# An antibody Fv against a Bacilli IDEAL domain protein

Target, an IDEAL domain-containing protein from Bacilli (possibly a single domain of it): MDKYYSYTDFLKAVSQQSTEHHAEKLLNEIYLDLFISRLQRMQRIEQLKLLIDTSLDQKNEQAFYSYTTELKELLETVS

Starting Fv: VH: QVQLQESGPGLVKPSQTLSLTCSFSGFSSSSDSVFWGWIRQPSGKGLEWLAYIFYFGLTSYNPSLKSRLTISKDTSKNQVSLKITSVTAADTAVYFCARSEDYTLAYWGQGTLVTVSS VL: DIQMTQSTSSLSASVGDRVTITCRASQRILHNLAWYQQKPGKAVKLLIYYASRLQSGVPSRFSGSGSGTDYTLTISSLQQEDFATYFCQQFLGTRSTFGQGTKLEIK

Predicted starting complex, target first:
């Protein structure tokens, strides 16, 4: 005789299992997006170092200040 | 040397699945910054990104198209494919494949027109 | 998701003019911005990446600038072959969004 099952327990089990699977998938997507974003940021830092050197060679004061300001901001966000 | 060429059905009926293939050649390097993408353009409208597949297998999809999209890569055939399920007239567009260099879409195919019509 | 806005859909100019095309992101994109050129019957061409870096083979009259949410493409002296549609694109992380495009027409 199995007519007695908790409707609330059934809904809770289905909801928890669905939420747990969805949350795991979402966390993996967030982790990989953050990983790629970090690689992009590091590449930009390398580019900025080259641009700063070029702006000094060309005596381009406006570019120099722009690039150094951006580099400072990027370095401050790196943990 | 570097080539990308789209191949598609030309005409698809509503509710069917649209399948596209991109054949590529002339690429020799792989890195974390390499991915292939599909972008579409309805007549007289802008570019809409659809999906990326990274050389290491990560896929990313335009969230506004929900789960209708599937991108896949067959490295042995040098092909990247896109499927779009349950198509409507809104999916009529020129479809481009592209490949990245340094995370940006440096190489584009010429595009293939797909029309969804009953 | 990050939206990209090109507020000017069409721009008229003459050969020799200095032209500026703008693009605005709905949030900061940390210079993850590219500019593309599209002409009818031609493949889309990358011009500028990381907001200001010129792609190999692109004429030096093209330049890009901007930071935060506001970015610009500048053509310093317009040539006949530059009449085309220009798109910005954000590529922060694993997703992308294009602007609506700006068509540059002969005056």

Binder residues carry the prefix H: for the heavy chain or L: for the light chain, and target residues have no prefix. Numbering runs sequentially along each chain and follows no antibody scheme.

The site was a helical surface with hydrophobic, polar and charged regions. In the starting design, H:Leu58 rested against Leu32 and Ile36, while L:Thr94 touched Ile36 and hydrogen-bonded to Asp33. The backbone of L:Phe91 and L:Gly93 bonded to Gln40, and H:Tyr103 lay across Gln40 and Gln43. Further along, L:Tyr50 met Arg44, L:His31 met Glu70, and L:Arg28 formed a salt bridge with Glu73.

All structures and shifts in binding described here were computed, and none was checked by experiment. Each variant was built on the incumbent, the best design at that point, and ranked against it.

## CDR-H2, CDR-H3 and CDR-L3 along Leu32 to Gln43

Mutating H:Asp102 to Ser left the ranking about where it was. This CDR-H3 aspartate had only grazed Gln43, and serine made no lasting contact, although L:Thr94 gained packing against Leu32. The carboxylate seemed to contribute little in this setting, and the starting design remained the incumbent.

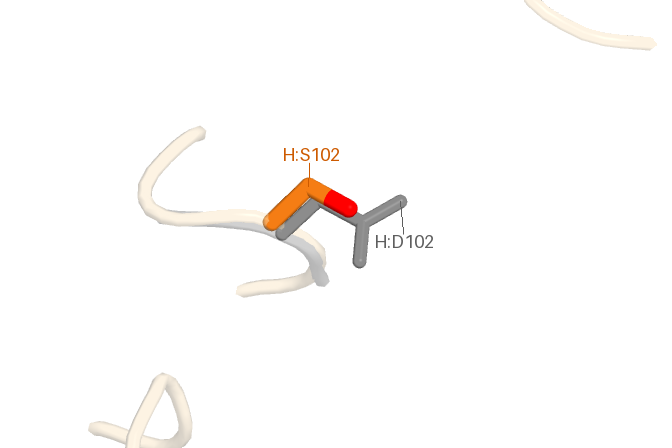
H:Asp102 to Ser, with the old side chain (gray) overlaid on the pose of the new one (orange); target residues, blue in the close-ups, are too distant to appear here. The close-ups each come from a single predicted structure, whose polar contacts are dashed; the text goes by what most predictions agree on, which may be fewer bonds.

The variant with L:Thr94 to Tyr ranked lower. From CDR-L3, threonine had bonded to Asp33 through both backbone and side chain while touching Ile36. With tyrosine, the complex could not be modelled reliably. A plausible reason is that its hydroxyl, at the far end of a large ring, cannot stand in for one held close to the backbone.

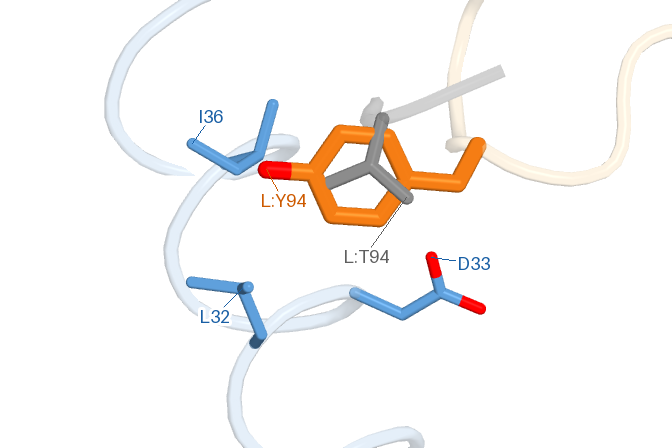
L:Thr94 to Tyr, shown with target residues Leu32, Asp33 and Ile36.

Changing H:Phe54 to Met in CDR-H2 also lowered the rank. The phenylalanine had made only glancing contact with Ile36, yet the methionine variant had no dependable pose. So light a contact does not explain the result, though the rigid ring may have helped shape the loop.

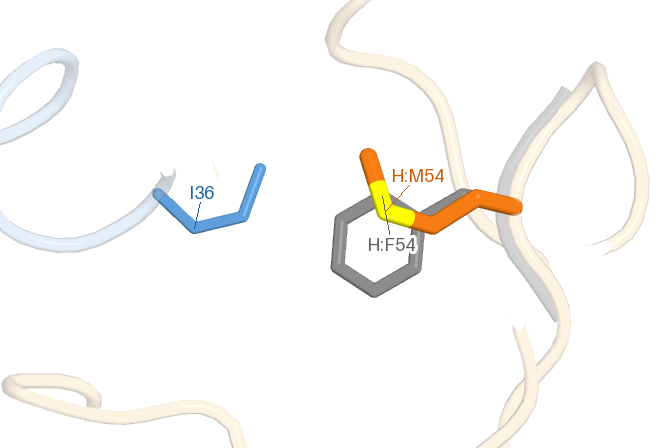
H:Phe54 to Met beside target Ile36, with the variant superposed on the earlier pose.

L:Thr94 to Arg ranked below the incumbent. Arginine might in principle pair with Asp33, but no trustworthy placement emerged to replace threonine's hydrogen bonds and its contact with Ile36. Taken with the tyrosine result, this suggested that compact size and bonding geometry mattered more here than complementary charge.

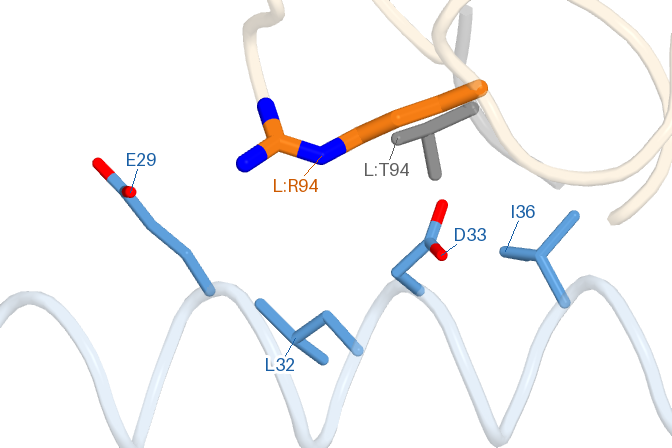
L:Thr94 to Arg, overlaid on the earlier pose near target Glu29, Leu32, Asp33 and Ile36.

With H:Asp102 to His, the rank was essentially unchanged. Histidine gave up the faint contact with Gln43, and the pose shifted: H:Phe54 reached Leu32, L:Leu30 met Arg41 and Leu74, and L:Tyr50 left Arg44. These changes may have offset one another. Neither replacement at this position offered an advantage, so aspartate stayed.

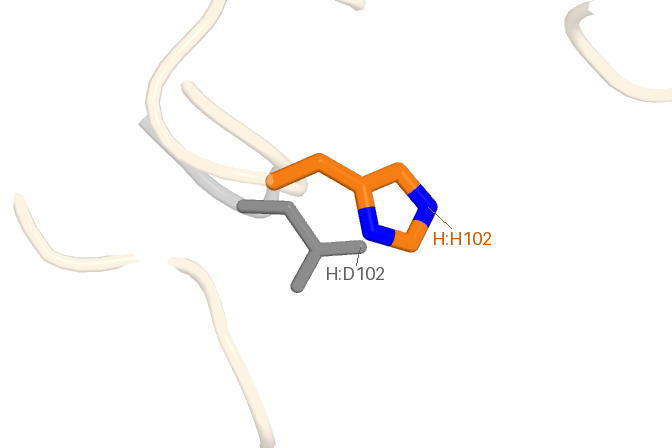
H:Asp102 to His, with the old binder superposed on the new pose and no target residue near enough to draw.

A lower rank followed the mutation of L:Gly93 to Lys. Glycine's backbone had hydrogen-bonded to Gln40, whereas the lysine variant could not be placed with confidence. Glycine fits tight spaces and adopts backbone angles that other residues resist, and CDR-L3 may have needed either property. The starting design was still the incumbent.

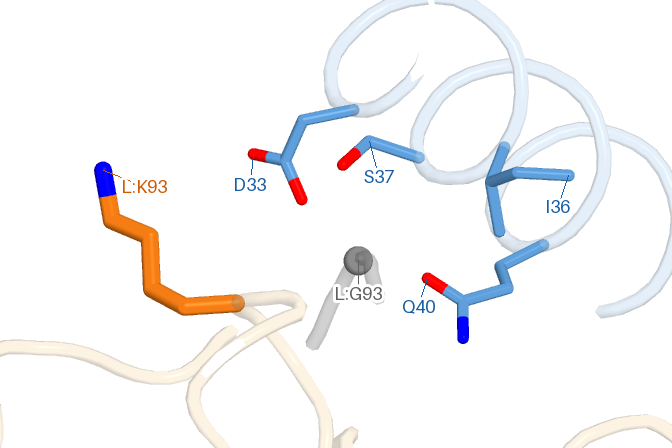
L:Gly93 to Lys, placed on the earlier pose with target Asp33, Ile36, Ser37 and Gln40.

## CDR-L2 and the heavy-chain packing contacts

L:Ser52 to Arg ranked higher and became the incumbent. Serine had made no stable contact from CDR-L2, while the longer arginine just reached Ser66 and Thr69. Elsewhere, the salt bridge from L:Arg28 to Glu73 disappeared. These contacts do not readily explain the gain, although added positive charge may have suited the acidic surface around Glu70.

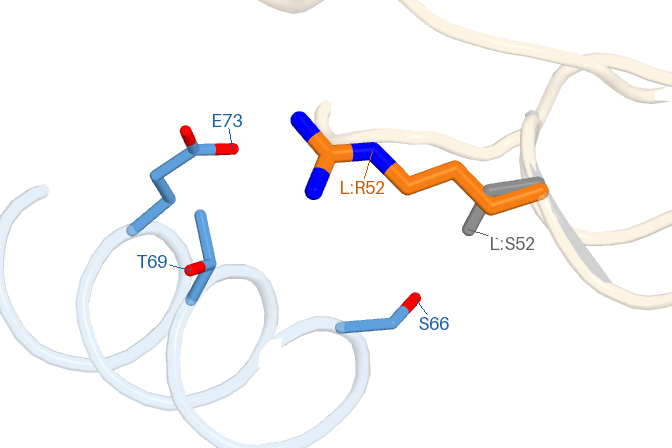
L:Ser52 to Arg near target Ser66, Thr69 and Glu73, with the old binder overlaid on the new pose.

Combining H:Tyr103 to Thr with L:Tyr50 to Ala gave a variant that ranked far lower. In the incumbent, H:Tyr103 covered Gln40 and Gln43 and hydrogen-bonded to the latter, while L:Tyr50 leaned on Arg44. Without the rings, no reliable pose was found. Aromatic faces pack well along long polar side chains, so lost coverage was a likely cause, but neither mutation was tested alone.

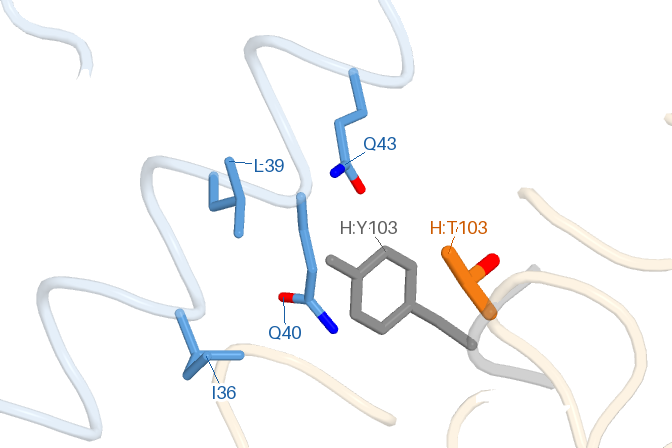
H:Tyr103 to Thr, superposed on the earlier pose with target Ile36, Leu39, Gln40 and Gln43.

Mutating H:Leu58 to Thr moved the design down the ranking. Leucine had spanned the hydrophobic side chains of Leu32 and Ile36, and the threonine variant's placement was uncertain. Threonine is shorter and branches next to the backbone, so it may have been unable to reach this patch.

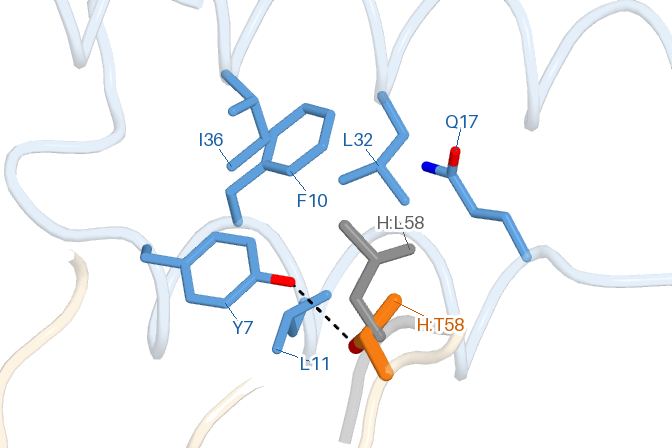
H:Leu58 to Thr among target Tyr7, Phe10, Leu11, Gln17, Leu32 and Ile36.

H:Leu58 to Gln ranked about level with the incumbent and was not carried forward. Glutamine kept the packing against Leu32 but not Ile36, and H:Tyr103 lost its hydrogen bond to Gln43. Because polar glutamine was tolerated where threonine was not, reach and shape appeared more important than strict hydrophobicity.

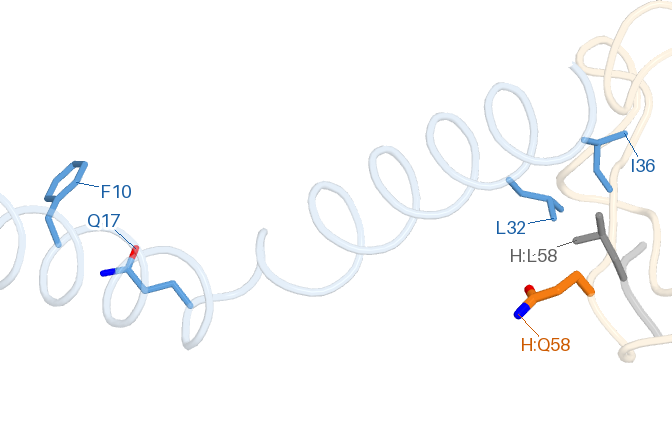
H:Leu58 to Gln, shown with target Phe10, Gln17, Leu32 and Ile36.

## CDR-L1 and CDR-L2 around Arg44 and Glu70

Changing L:Arg53 to Tyr made little difference to the rank, and the incumbent stood. Arginine had sat close to the similarly charged Arg44. Tyrosine removed that pairing, lay against Tyr67 and Glu70, and hydrogen-bonded to Glu70 and the backbone of Ser66. However, H:Tyr103 lost its packing on Gln43, which may have cancelled any local benefit.

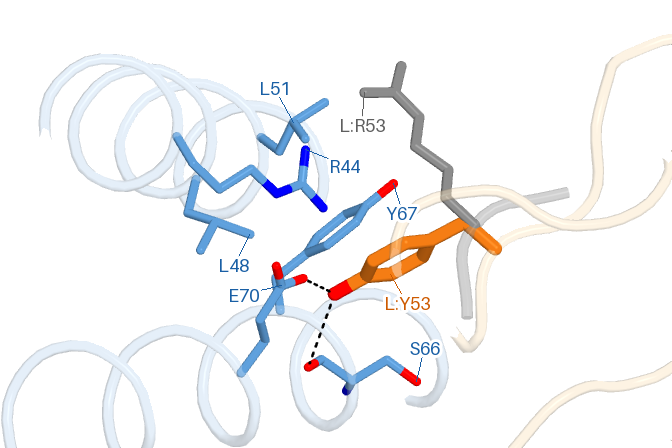
L:Arg53 to Tyr among target Arg44, Leu48, Leu51, Ser66, Tyr67 and Glu70.

The variant with L:His31 to Tyr ranked higher, and this CDR-L1 mutation joined L:Arg52 in the incumbent. Both histidine and tyrosine packed against Glu70 and Glu73 and hydrogen-bonded to Glu73. Elsewhere, H:Asp102 replaced H:Tyr103 as the hydrogen-bond partner of Gln43, and H:Asp32 lost contact with Tyr7. The larger ring may have fitted the glutamates better, but the unchanged local contacts left the cause open.

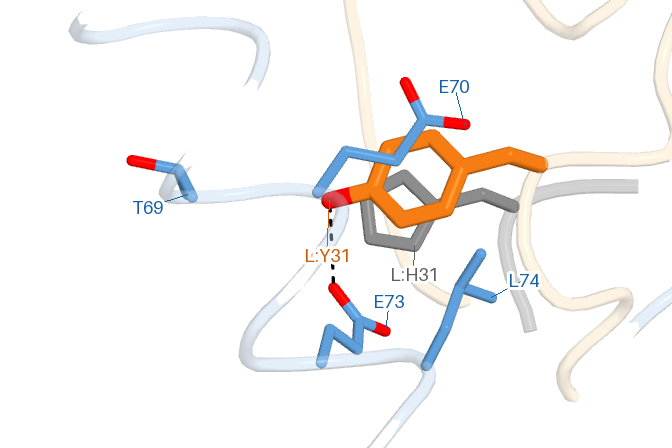
L:His31 to Tyr beside target Thr69, Glu70, Glu73 and Leu74.

Together, L:Tyr50 to Trp and L:Arg53 to Asn ranked far higher, and both entered the incumbent. Tryptophan's broader ring retained Arg44 and extended onto Gln40. Asparagine replaced the positive charge near Arg44 with hydrogen bonds to Arg44 and Tyr67, while L:Arg52 gained packing against Tyr67. Wider coverage and a better polar match could both have helped, and their shares could not be separated. Charge removal alone seemed insufficient, since tyrosine had also removed it without raising the rank.

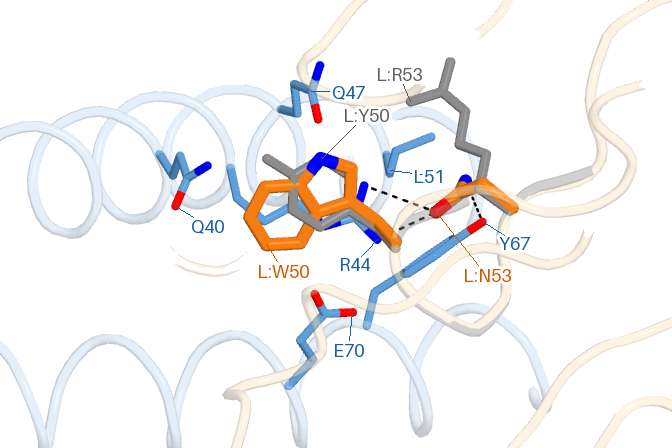
L:Tyr50 to Trp and L:Arg53 to Asn with target Gln40, Arg44, Gln47, Leu51, Tyr67 and Glu70, the old binder superposed on the new pose.

The charge reversal L:Arg52 to Asp ranked lower. By this stage, arginine packed against Ser66 and Tyr67, hydrogen-bonded to Ser66 and formed a salt bridge with Glu70. Aspartate lost those interactions and set a negative charge beside Glu70. This agreed with the earlier comparison to serine in suggesting that a long, positive side chain suited the position, and arginine was retained.

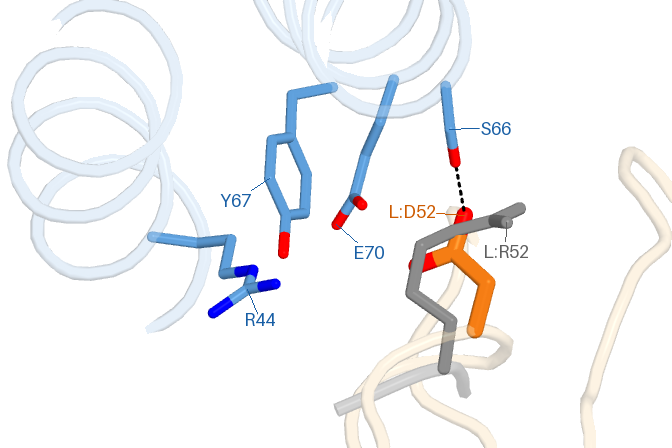
L:Arg52 to Asp, shown with target Arg44, Ser66, Tyr67 and Glu70.

## The light-chain loops around Gln40

Pairing L:Trp50 to Leu with L:Leu92 to Gln dropped the design far below the incumbent. Leucine lost tryptophan's packing on Gln40 and Arg44 and merely brushed Gln47. In CDR-L3, glutamine skimmed Asp33, Ser37 and Gln40 much as leucine had. The hydrogen bond from H:Asp102 to Gln47 also went, as did the packing of L:Tyr31 on Glu73 and L:Arg52 on Ser66. Removing the ring may have loosened the wider interface, but the CDR-L3 mutation could also have contributed.

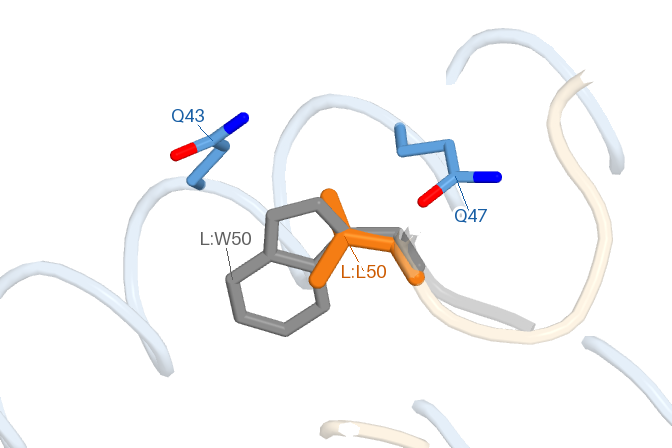
L:Trp50 to Leu near target Gln43 and Gln47, with the old binder overlaid on the new pose.

On its own, L:Leu92 to Ser ranked lower and was not kept. Both side chains made only marginal contact with Asp33, Ser37 and Gln40. The neighbouring L:Phe91, however, exchanged its backbone hydrogen bond to Gln40 for packing, and L:Leu30 gained contact with Leu74. Leucine may therefore have acted indirectly, by holding the CDR-L3 backbone in position.

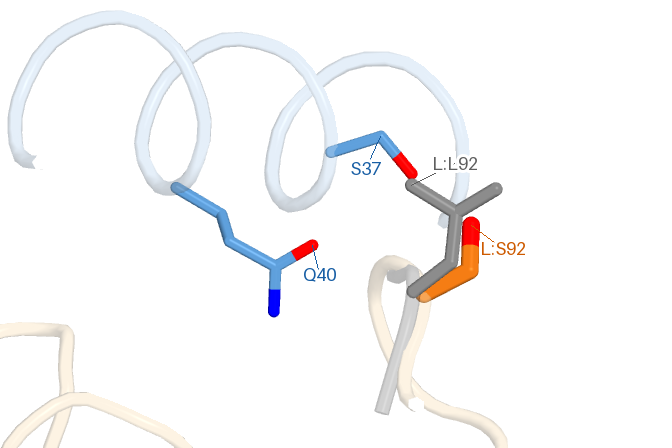
L:Leu92 to Ser beside target Ser37 and Gln40.

## The interface as a whole

The highest-ranked design: VH: QVQLQESGPGLVKPSQTLSLTCSFSGFSSSSDSVFWGWIRQPSGKGLEWLAYIFYFGLTSYNPSLKSRLTISKDTSKNQVSLKITSVTAADTAVYFCARSEDYTLAYWGQGTLVTVSS VL: DIQMTQSTSSLSASVGDRVTITCRASQRILYNLAWYQQKPGKAVKLLIYWARNLQSGVPSRFSGSGSGTDYTLTISSLQQEDFATYFCQQFLGTRSTFGQGTKLEIK

This design carried L:His31 to Tyr, L:Tyr50 to Trp, L:Ser52 to Arg and L:Arg53 to Asn, with the heavy chain unchanged. It ranked far higher than the start, and its interface was predicted with moderate confidence. In that model, H:Phe56 also rested on Tyr7, L:Leu30 touched Thr77, and L:Arg95 formed a salt bridge with Glu29, though none of these binder positions was varied.

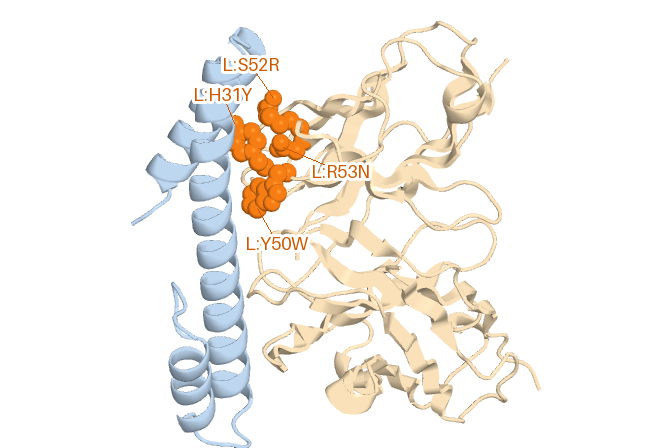
The whole final complex, with the target in pale blue, the binder in pale orange and side chains that differ from the start as orange spheres.

The predictions favored aromatic coverage of the target's long polar side chains: L:Trp50 over Gln40 and Arg44, H:Tyr103 over Gln40 and Gln43, and L:Tyr31 over Glu70 and Glu73. Beside these rings, they favored a long, positive residue facing Glu70 (L:Arg52) and a small, neutral hydrogen-bonding one next to Arg44 (L:Asn53). The support for L:Trp50, L:Asn53 and H:Tyr103 came from paired mutations.

Along Leu32 to Gln40, the predictions favored keeping L:Leu92, L:Gly93 and the compact hydroxyl of L:Thr94, along with the ring of H:Phe54 and a side chain with the reach of H:Leu58. H:Asp102 tolerated substitution, but was varied only before it acquired its hydrogen bonds. For predicted binding, the changes to avoid were bulky replacements for L:Gly93 or L:Thr94, short polar ones for H:Leu58 or L:Leu92, a negative charge facing Glu70, and removal of the central aromatic rings.